Designing an antibody Fv against a Hyphomicrobiales DUF995 domain-containing protein

The starting design is an antibody Fv modelled against a DUF995 domain-containing protein from Hyphomicrobiales, possibly a single domain of it. Nothing here is measured; every structure and outcome is predicted.

Target: MTILTKDMLAIIMIGTTHVVDMGGKSAFVHYETADRAHMLLPDGTRFHGLWTLQDDGYKVEWQDGPTGSWKLDHAPGAIDYVDATGIVRGRISRIDFGDPESLAA

Starting design: VH: QVQLVQSGAEVKKPGASVKVSCKASGYTFTNYIIHWVRQAPGQGLEWMGYINIRFGVTNYHQNFKDRVTMTRDTSISTAYMELSRLRSDDTAVYYCARIDTRNIKNRGLDPWGQGTTVTVSS VL: DIVMSQSPSSLSASVGDRVTITCKSSQSFSYFFSDSNDLAWYQQKPGKSPKLLIYWFEPFNSGVPDRFSGSGSGTDFTLTISSLQPEDFATYYCQQFSEKVTFGQGTKLEIK

Folding the sequences together gives this model.
């Protein structure tokens, strides 16, 4: 298992949408630019925010929402979102190029 | 078989320190978080803090922050909790328990250690 | 800290009864990606370590009898024992896990 570094994160995040399994429900996170992100939660709640790559993770500030500090952890067959406590909160089920869910609109 | 086996009972005087060990077996120690929880006689469960074994990151309850240190030794699959400046109201059973950091469907404390009784008396 | 207020503090019931125990949090929980909250219920028999019984609303594993279930939303959560058995004599705790952990104060269940 390997925590993804800044360069690896840039490659798999910028310009993509992650579909994230949260134990039977999915969230969608679109990393529009190197500093803008958008999220759609399973209950239909939407967030827009600013994110910043770190050496081995990223921080995000959602407008009118939470702030977060995340790492992505790679294992065979899995890339996991790991919170500040070290708990896996989501597992990537699909990475799409672009913004197929129109999250940036 | 997954097990957490704790060190034996301790009797301490006020002002001393105690260090309780929690030895893990039957699973990959570094993939988990170890929590420490105590229970005073006749009382409920009181969370003290945790250590993430993989990253060494700790988080302590404010009531213990200045007196508790949680560590681990991955070479022997053992977590430790040390409580300093003991008082009589620190008399309790101290438990370790783990959380699976990778199971996105079920993240409760399982298993628990058998408990370590610490008695603080003059 | 998120406070977990559990009620009743104790109760007595007969074998076969339906029993409910409630737990109220001081903040709403979220199941969603951006929040790090978990809810669990534990059973503790006298002189024993607690045992994980329910994670959110379902038995932790197949070793937990089907008579145990969880429910709730927002800030109000309930543990239900659908048909009380003699071996269910114990103290029950709810627990939340976010950045920190908080337990309810416990409910002592006595069998008549």
């Amino acid at each position: 298992m390997t925590i993804l570094t800044k360069d690896m994160l840039a490659i798999i995040m910028i310009g993509t949408t992650h579909v994230v399994d949260m134990g039977g429900k999915s969230a969608f996170v679109h990393y529009e630019t190197a500093d803008r992100a958008h999220m759609l939660l399973p209950d239909g709640t939407r967030f827009h925010g600013l994110w910043t790559l770190q050496d081995d993770g990223y921080k995000v500030e959602w407008q009118d929402g939470p702030t977060g500090s995340w790492k992505l952890d790679h294992a065979p067959g899995a890339i996991d979102y790991v919170d500040a406590t070290g708990i896996v909160r989501g597992r990537i089920s699909r990475i799409d190029f672009g913004d197929p869910e129109s999250l940036a609109a | 078989q997954v097990q957490l086996v704790q060190s034996g009972a301790e009797v301490k005087k006020p002002g001393a320190s105690v260090k309780v060990s929690c030895k893990a077996s039957g699973y990959t120690f570094t993939n988990y978080i170890i929590h420490w929880v105590r229970q005073a006689p006749g009382q409920g469960l009181e969370w003290m803090g945790y250590i993430n074994i993989r990253f060494g990151v700790t988080n302590y309850h404010q009531n213990f922050k200045d007196r508790v240190t949680m560590t681990r030794d991955t070479s022997i699959s053992t977590a430790y909790m040390e409580l300093s400046r003991l008082r009589s109201d620190d008399t309790a059973v101290y438990y370790c328990a783990r959380i699976d950091t990778r199971n996105i469907k079920n993240r409760g404390l399982d298993p628990w250690g058998q408990g370590t009784t610490v008695t603080v008396s003059s | 800290d998120i406070v977990m207020s559990q009620s009743p503090s104790s109760l007595s019931a007969s074998v076969g009864d339906r029993v409910t125990i409630t737990c109220k949090s001081s903040q709403s929980f979220s199941y969603f990606f951006s929040d790090s909250n978990d809810l669990a219920w534990y059973q503790q028999k006298p002189g024993k370590s607690p045992k994980l019984l329910i994670y959110w609303f379902e038995p932790f594993n197949s070793g937990v009898p089907d008579r145990f279930s969880g429910s709730g939303s927002g800030t109000d959560f309930t543990l239900t024992i659908s048909s009380l058995q003699p071996e269910d004599f114990a103290t029950y705790y709810c627990q939340q896990f976010s950045e920190k952990v908080t337990f309810g104060q416990g409910t002592k269940l006595e069998i008549k």

Numbering runs sequentially along each chain, with no antibody scheme. The Fv sits over the target's T85–R91 stretch, where a loop becomes a strand. Heavy-chain N52 hydrogen-bonds to the backbone of target T85, and heavy-chain T101 and R107 to that of target V88. Heavy-chain I33 and light-chain F97 rest against target I87.

Salt bridges link heavy-chain R54 to target D73, heavy-chain R102 to target D73 and D80, and light-chain D38 to target R89. Light-chain F33 occupies a hydrophobic patch that includes target M22, M39 and W70. Each mutant is made from, and compared with, the best design so far, called the incumbent.

Mutant 1. With heavy-chain T101M and light-chain S36D, the prediction is that the Fv may well bind less avidly. Heavy-chain M101 keeps the bond to target V88, which uses only backbone atoms. Light-chain D36, however, loses serine's backbone hydrogen bond to target R89, a plausible source of the decline. The starting design stays.

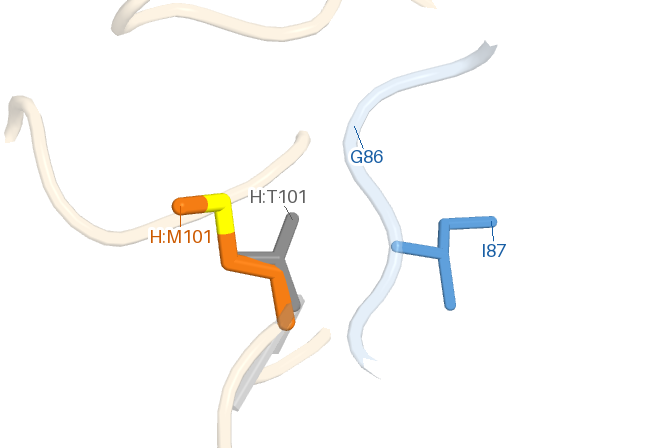
Heavy-chain T101M near target G86 and I87, with the old side chain gray, the new one orange and target residues blue. These views use one predicted model apiece and draw its polar contacts as dashes; some don't hold up in repeat predictions, and the text doesn't count them.

Mutant 2. For the Fv carrying heavy-chain R54S/I104H, predicted association is strongly disfavored. Serine lacks the charge and reach that let arginine pair with target D73, while histidine brings a polar ring where isoleucine lay against target D21, G23 and V88. No reliable pose emerges, so these explanations rest on the old contacts.

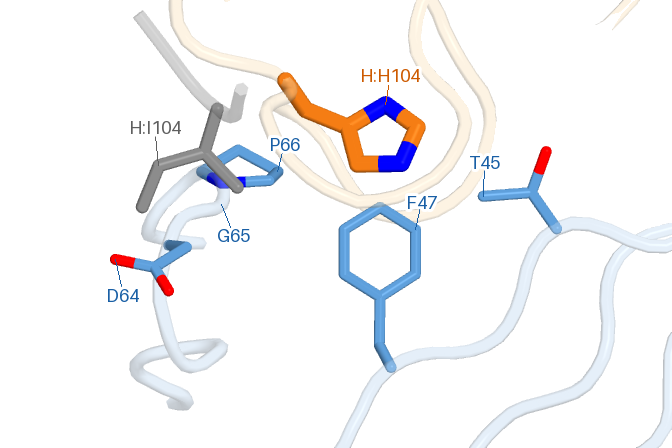
Heavy-chain I104H, with the old binder overlaid on the new pose, near target F47, D64 and P66.

Mutant 3. Our model estimates that heavy-chain I33M/R54Y with light-chain F32I diminishes binding. Heavy-chain M33 adds contact with target T85, and light-chain I32 settles against target L41. Heavy-chain Y54 still meets target M1 but cannot form the salt bridge to target D73, a loss that may outweigh the extra packing.

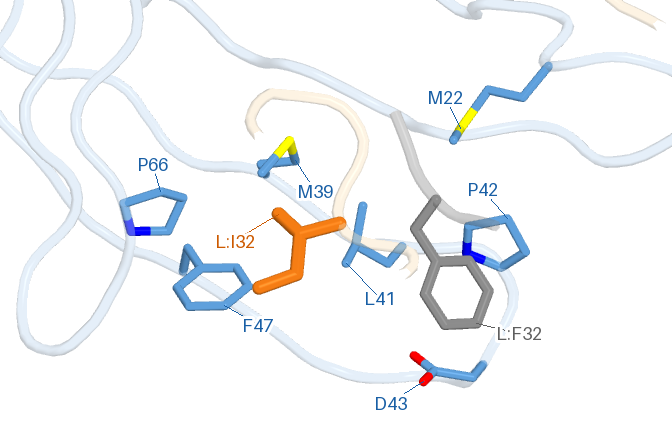
Light-chain F32I among target M39, L41, F47 and P66.

Mutant 4. With heavy-chain V57I and light-chain D35G, the Fv may well bind more avidly, according to the prediction. The larger heavy-chain I57 now grazes target A84, T85 and G86. Light-chain G35 takes over from light-chain S36 in making a backbone hydrogen bond to target R89, perhaps because glycine lets CDR-L1 bend more freely. Both substitutions carry forward.

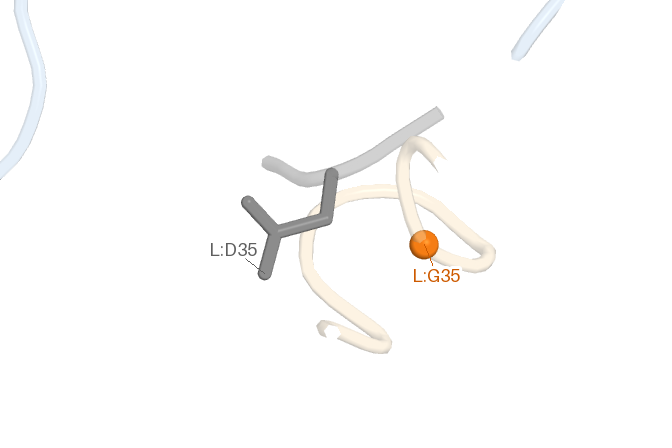
Light-chain D35G, with the old binder overlaid on the new pose and no target residue near enough to draw.

Mutant 5. For heavy-chain N31D with light-chain F97K, computed association is less favorable than the incumbent's. Heavy-chain position 31 only brushes target M1 either way. Light-chain K97 gives up phenylalanine's contact with target I87, the likelier cause, since a charged side chain is a poor partner for isoleucine.

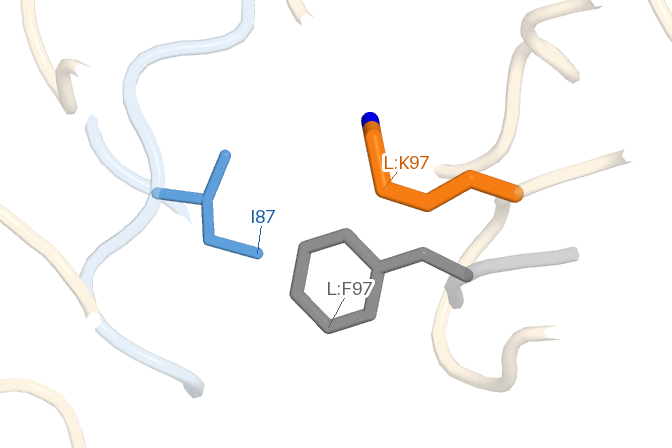
Light-chain F97K beside target I87.

Mutant 6. Our model estimates that heavy-chain Y50I/R102N with light-chain F33V sharply diminishes binding. Heavy-chain I50 still meets target T85, but neutral heavy-chain N102 loses the salt bridge to target D80. The small light-chain V33 reaches only W70 of the target's hydrophobic patch. The bridge from heavy-chain R54 to target D73 also disappears, so both charge pairing and burial probably suffer.

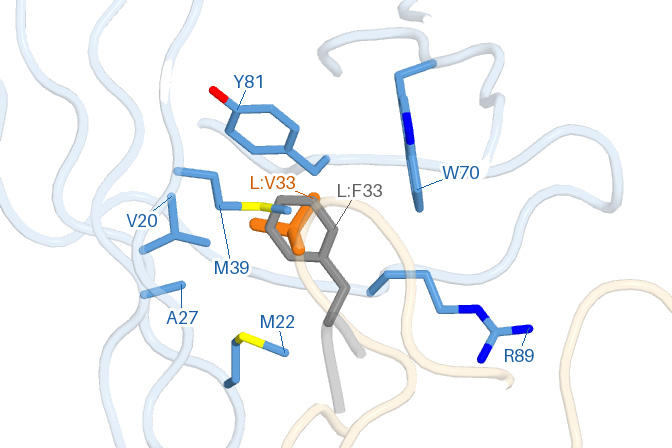
Light-chain F33V among target V20, M22, M39, W70 and Y81.

Mutant 7. With heavy-chain R54S and light-chain F32L/E99H, the Fv is expected to bind far less avidly. It loses the arginine that pairs with target D73 and the ring lying against target M39, W62 and P66; light-chain E99 only skimmed target T85. The new pose is too uncertain to show what replaces these contacts.

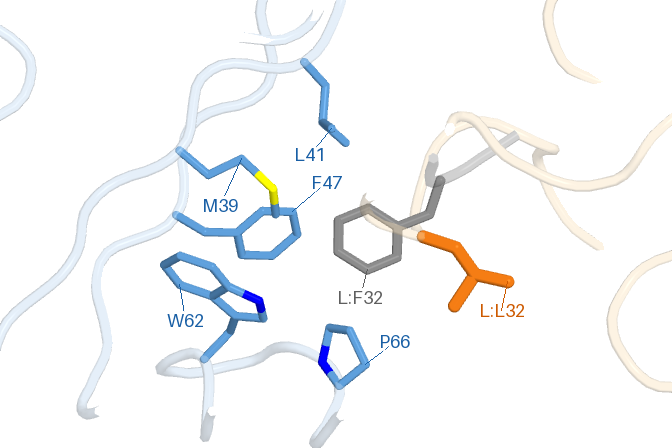
Light-chain F32L near target M39, W62 and P66.

Mutant 8. For the Fv carrying heavy-chain Y50V/N52Y, modelled association is heavily disfavored. In the incumbent, heavy-chain Y50 leans on target T85 while heavy-chain N52 hydrogen-bonds to the backbone of target T85 and G86. Shrinking one and enlarging the other may spoil the fit to this loop, though there is no dependable pose to check.

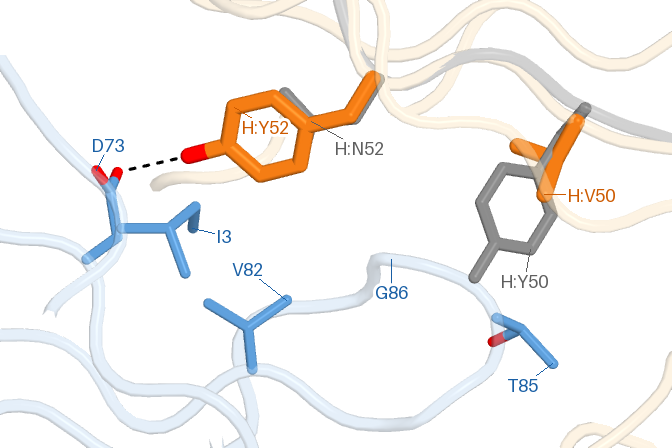
Heavy-chain Y50V/N52Y, with the old binder overlaid on the new pose, near target V82, T85 and G86.

Mutant 9. Our model estimates that heavy-chain I104Q with light-chain S36E weakens binding. Glutamine trades isoleucine's packing against target D21, G23 and V88 for a hydrogen bond to the target G23 backbone. Light-chain E36 finds no lasting partner, and several other contacts slip. The new polar bond apparently fails to repay those losses.

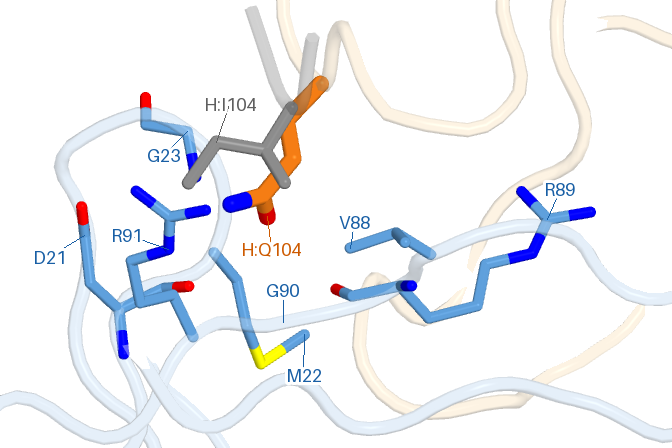
Heavy-chain I104Q among target D21, G23 and V88.

Mutant 10. With heavy-chain R107E and light-chain F32L/S34I, much less avid binding is predicted. Heavy-chain R107 sits close to target R89, so reversing its charge looks attractive, but it also hydrogen-bonds to the target V88 backbone, and glutamate cannot replace it as a donor. The light-chain substitutions alter residues touching target M22, M39, W62 and P66. The pose is unreliable and the cause unresolved.

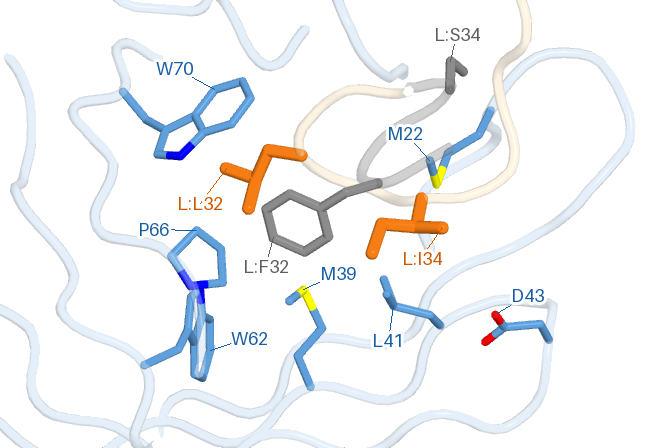
Light-chain F32L/S34I near target M22, M39, W62 and P66.

Mutant 11. For heavy-chain N52Y/R54H, predicted association falls far below the incumbent's. Tyrosine is much bulkier than the asparagine bonded to the backbone of target T85 and G86, and histidine, short and mostly neutral, is a poor stand-in opposite target D73. Both are inferences, since the complex cannot be placed with confidence.

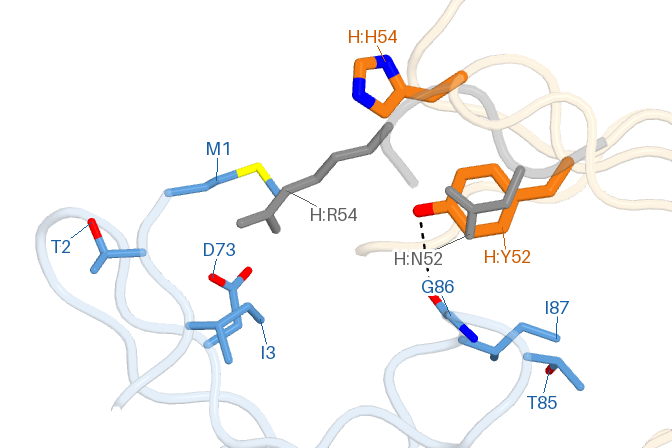
Heavy-chain N52Y/R54H near target M1, D73, T85 and G86.

Mutant 12. Our model estimates that heavy-chain R54H with light-chain S36Y reduces binding. Tyrosine gains contact with target M22 and a backbone hydrogen bond to target R89. Histidine stays against target M1 but loses the bridge to target D73, and light-chain D38 loses its bridge to target R89. The charge pairs seem worth more than the gains.

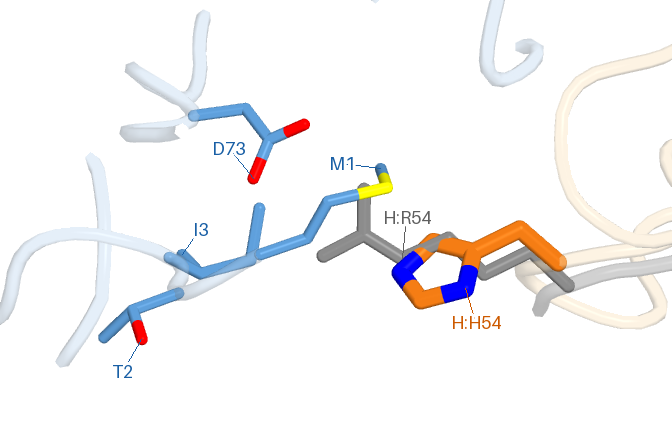
Heavy-chain R54H beside target M1, I3 and D73.

Mutant 13. With heavy-chain N31S/Y50Q/R54N, the modelled Fv may well bind far less avidly. Heavy-chain S31 and N54 make no stable contact, heavy-chain Q50 scarcely reaches target T85, and heavy-chain F55 comes away from target I3 and G86. Much of CDR-H2 appears to loosen, including this unchanged neighbor.

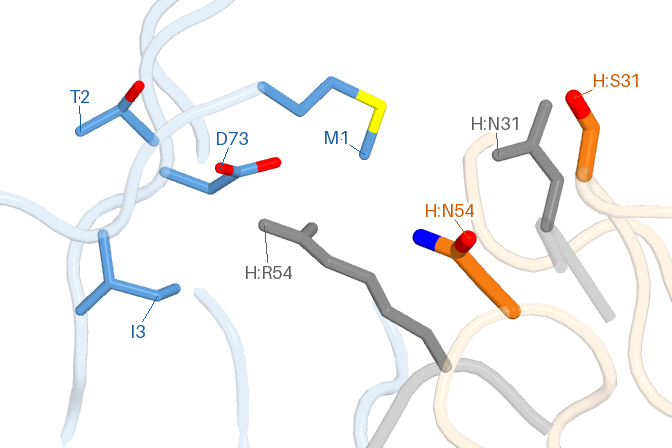
Heavy-chain N31S/R54N near target M1, I3 and D73.

Mutant 14. For the Fv carrying light-chain S34D/F97Y, predicted association is strongly favored. Light-chain D34 stays against target M22 and adds a backbone hydrogen bond with target K25, whose positive charge may also suit aspartate. Tyrosine keeps a ring against target I87. Elsewhere, heavy-chain I57 closes on target T85 and heavy-chain I104 gains target M22 and G90, while a few other contacts lapse. Neither substitution can be credited alone, and both carry forward.

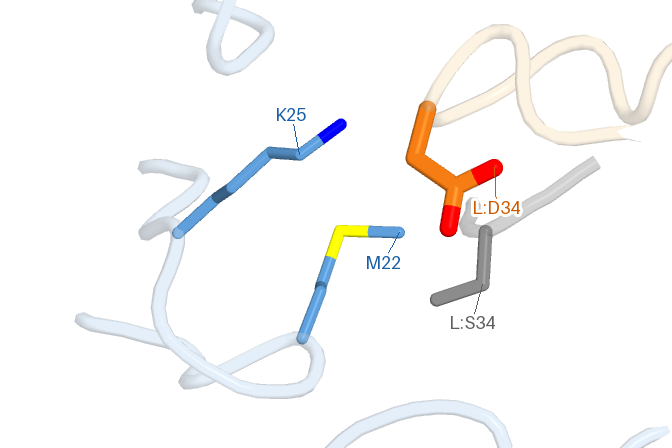
Light-chain S34D, with the old binder overlaid on the new pose, beside target M22 and K25.

Mutant 15. Our model estimates that heavy-chain N103S with light-chain N37Y leaves binding about the same. Neither asparagine had a steady partner; the serine merely brushes target V88, and the tyrosine finds none. Heavy-chain I104 and R107 lose some packing at no evident net cost. The incumbent stays.

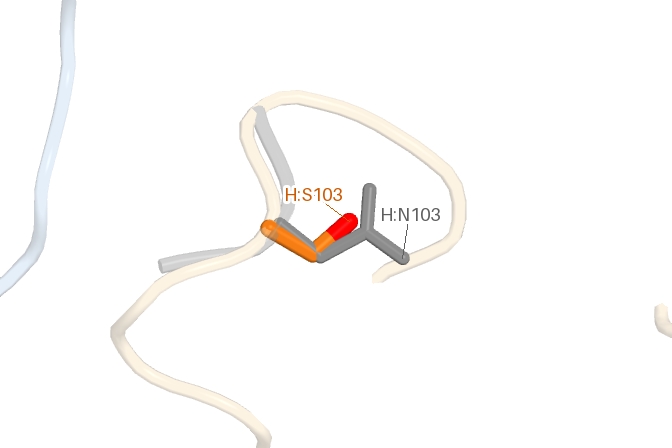
Heavy-chain N103S, with no target residue near enough to draw.

Mutant 16. With heavy-chain I99Q and light-chain S36R/D38E, the Fv is expected to bind more avidly. Where serine had no lasting contact, light-chain R36 hydrogen-bonds to the backbone of target M22 and G23 and lies along target K25, apparently offsetting their like charges. Light-chain E38 preserves the bridge to target R89, and heavy-chain Q99 just reaches target I87. Arginine's reach is a plausible but unisolated explanation. All three carry forward.

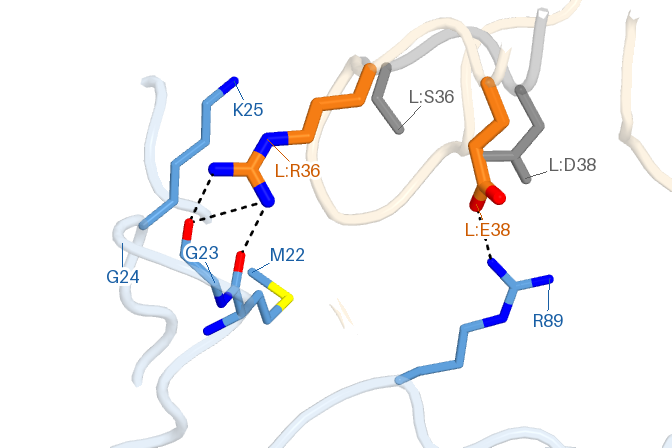
Light-chain S36R/D38E near target M22, G23, K25 and R89.

Mutant 17. For heavy-chain I57L/T101R with light-chain F32M, computed association is much less favorable. Leucine reshapes a side chain touching target T85, arginine may crowd the backbone pairing with target V88, and methionine removes the ring lying against target L41, F47, G65 and P66. Without a trustworthy pose, any could be responsible.

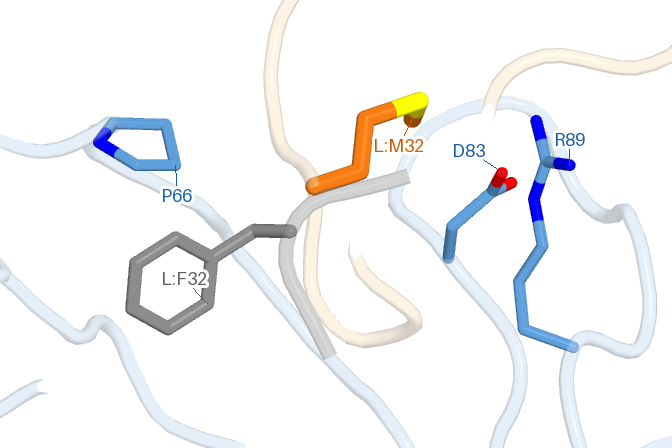
Light-chain F32M, with the old binder overlaid on the new pose, near target P66, D83 and R89.

Mutant 18. Our model estimates that heavy-chain R54W with light-chain F33V greatly diminishes binding. Tryptophan offers target D73 no charge, and valine is probably too small to span target M39, L41, W62, P66 and W70 as phenylalanine does. The new contacts cannot be reliably assigned, and the incumbent stays.

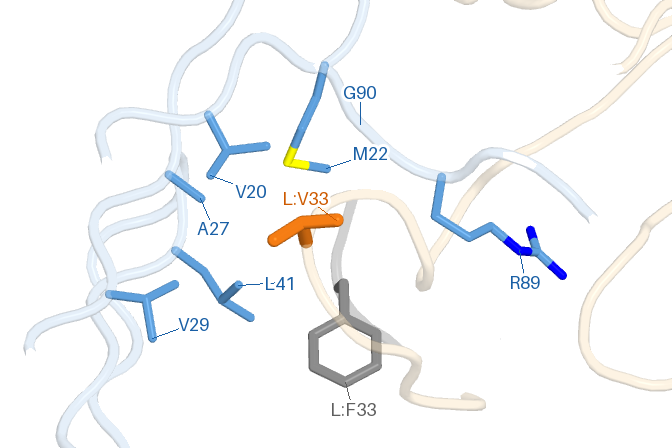
Light-chain F33V near target V20, M22, V29 and L41.

The best design is mutant 16, which carries heavy-chain V57I/I99Q and light-chain S34D/D35G/S36R/D38E/F97Y. It has a confidently modelled interface and is predicted to bind far better than the start.

Final design: VH: QVQLVQSGAEVKKPGASVKVSCKASGYTFTNYIIHWVRQAPGQGLEWMGYINIRFGITNYHQNFKDRVTMTRDTSISTAYMELSRLRSDDTAVYYCARQDTRNIKNRGLDPWGQGTTVTVSS VL: DIVMSQSPSSLSASVGDRVTITCKSSQSFSYFFDGRNELAWYQQKPGKSPKLLIYWFEPFNSGVPDRFSGSGSGTDFTLTISSLQPEDFATYYCQQYSEKVTFGQGTKLEIK

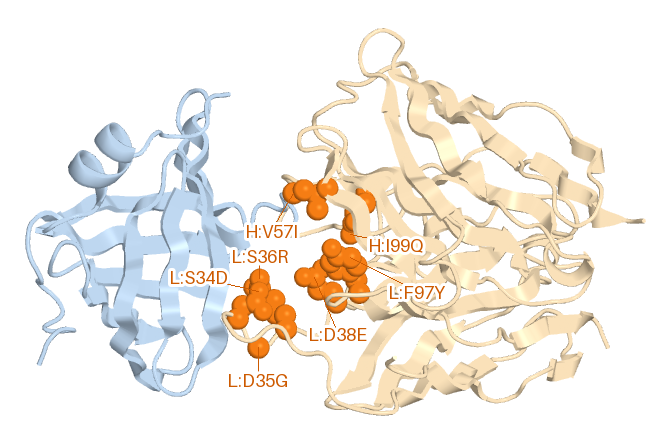
The final complex, with the target pale blue, the binder pale orange and side chains that differ from the start as orange spheres.

So what does this target want? The predictions favor arginines at heavy-chain 54 and 102, facing the target's acidic D73 and D80, and an acid at light-chain 38, facing target R89. Along target T85–V88, they favor keeping the hydrogen bonds from heavy-chain N52, T101 and R107, with hydrophobic support from heavy-chain I33, F55, I57 and I104. Aromatic rings suit light-chain 32 and 33, on the hydrophobic patch, and light-chain 97, against target I87.

Every predicted gain includes a CDR-L1 substitution. The favored light-chain combination is D34, G35 and R36, with the aspartate and arginine engaging the target's M22–K25 segment.

The predictions argue against replacing heavy-chain R54, Y50 or either CDR-L1 phenylalanine at 32 and 33. They also disfavor tyrosine at heavy-chain 52, polar residues at heavy-chain 104, acids at light-chain 36 and lysine at light-chain 97. Because every mutant combines substitutions, these preferences are inferred. The best supported is heavy-chain R54, since every mutant lacking it is predicted to bind worse.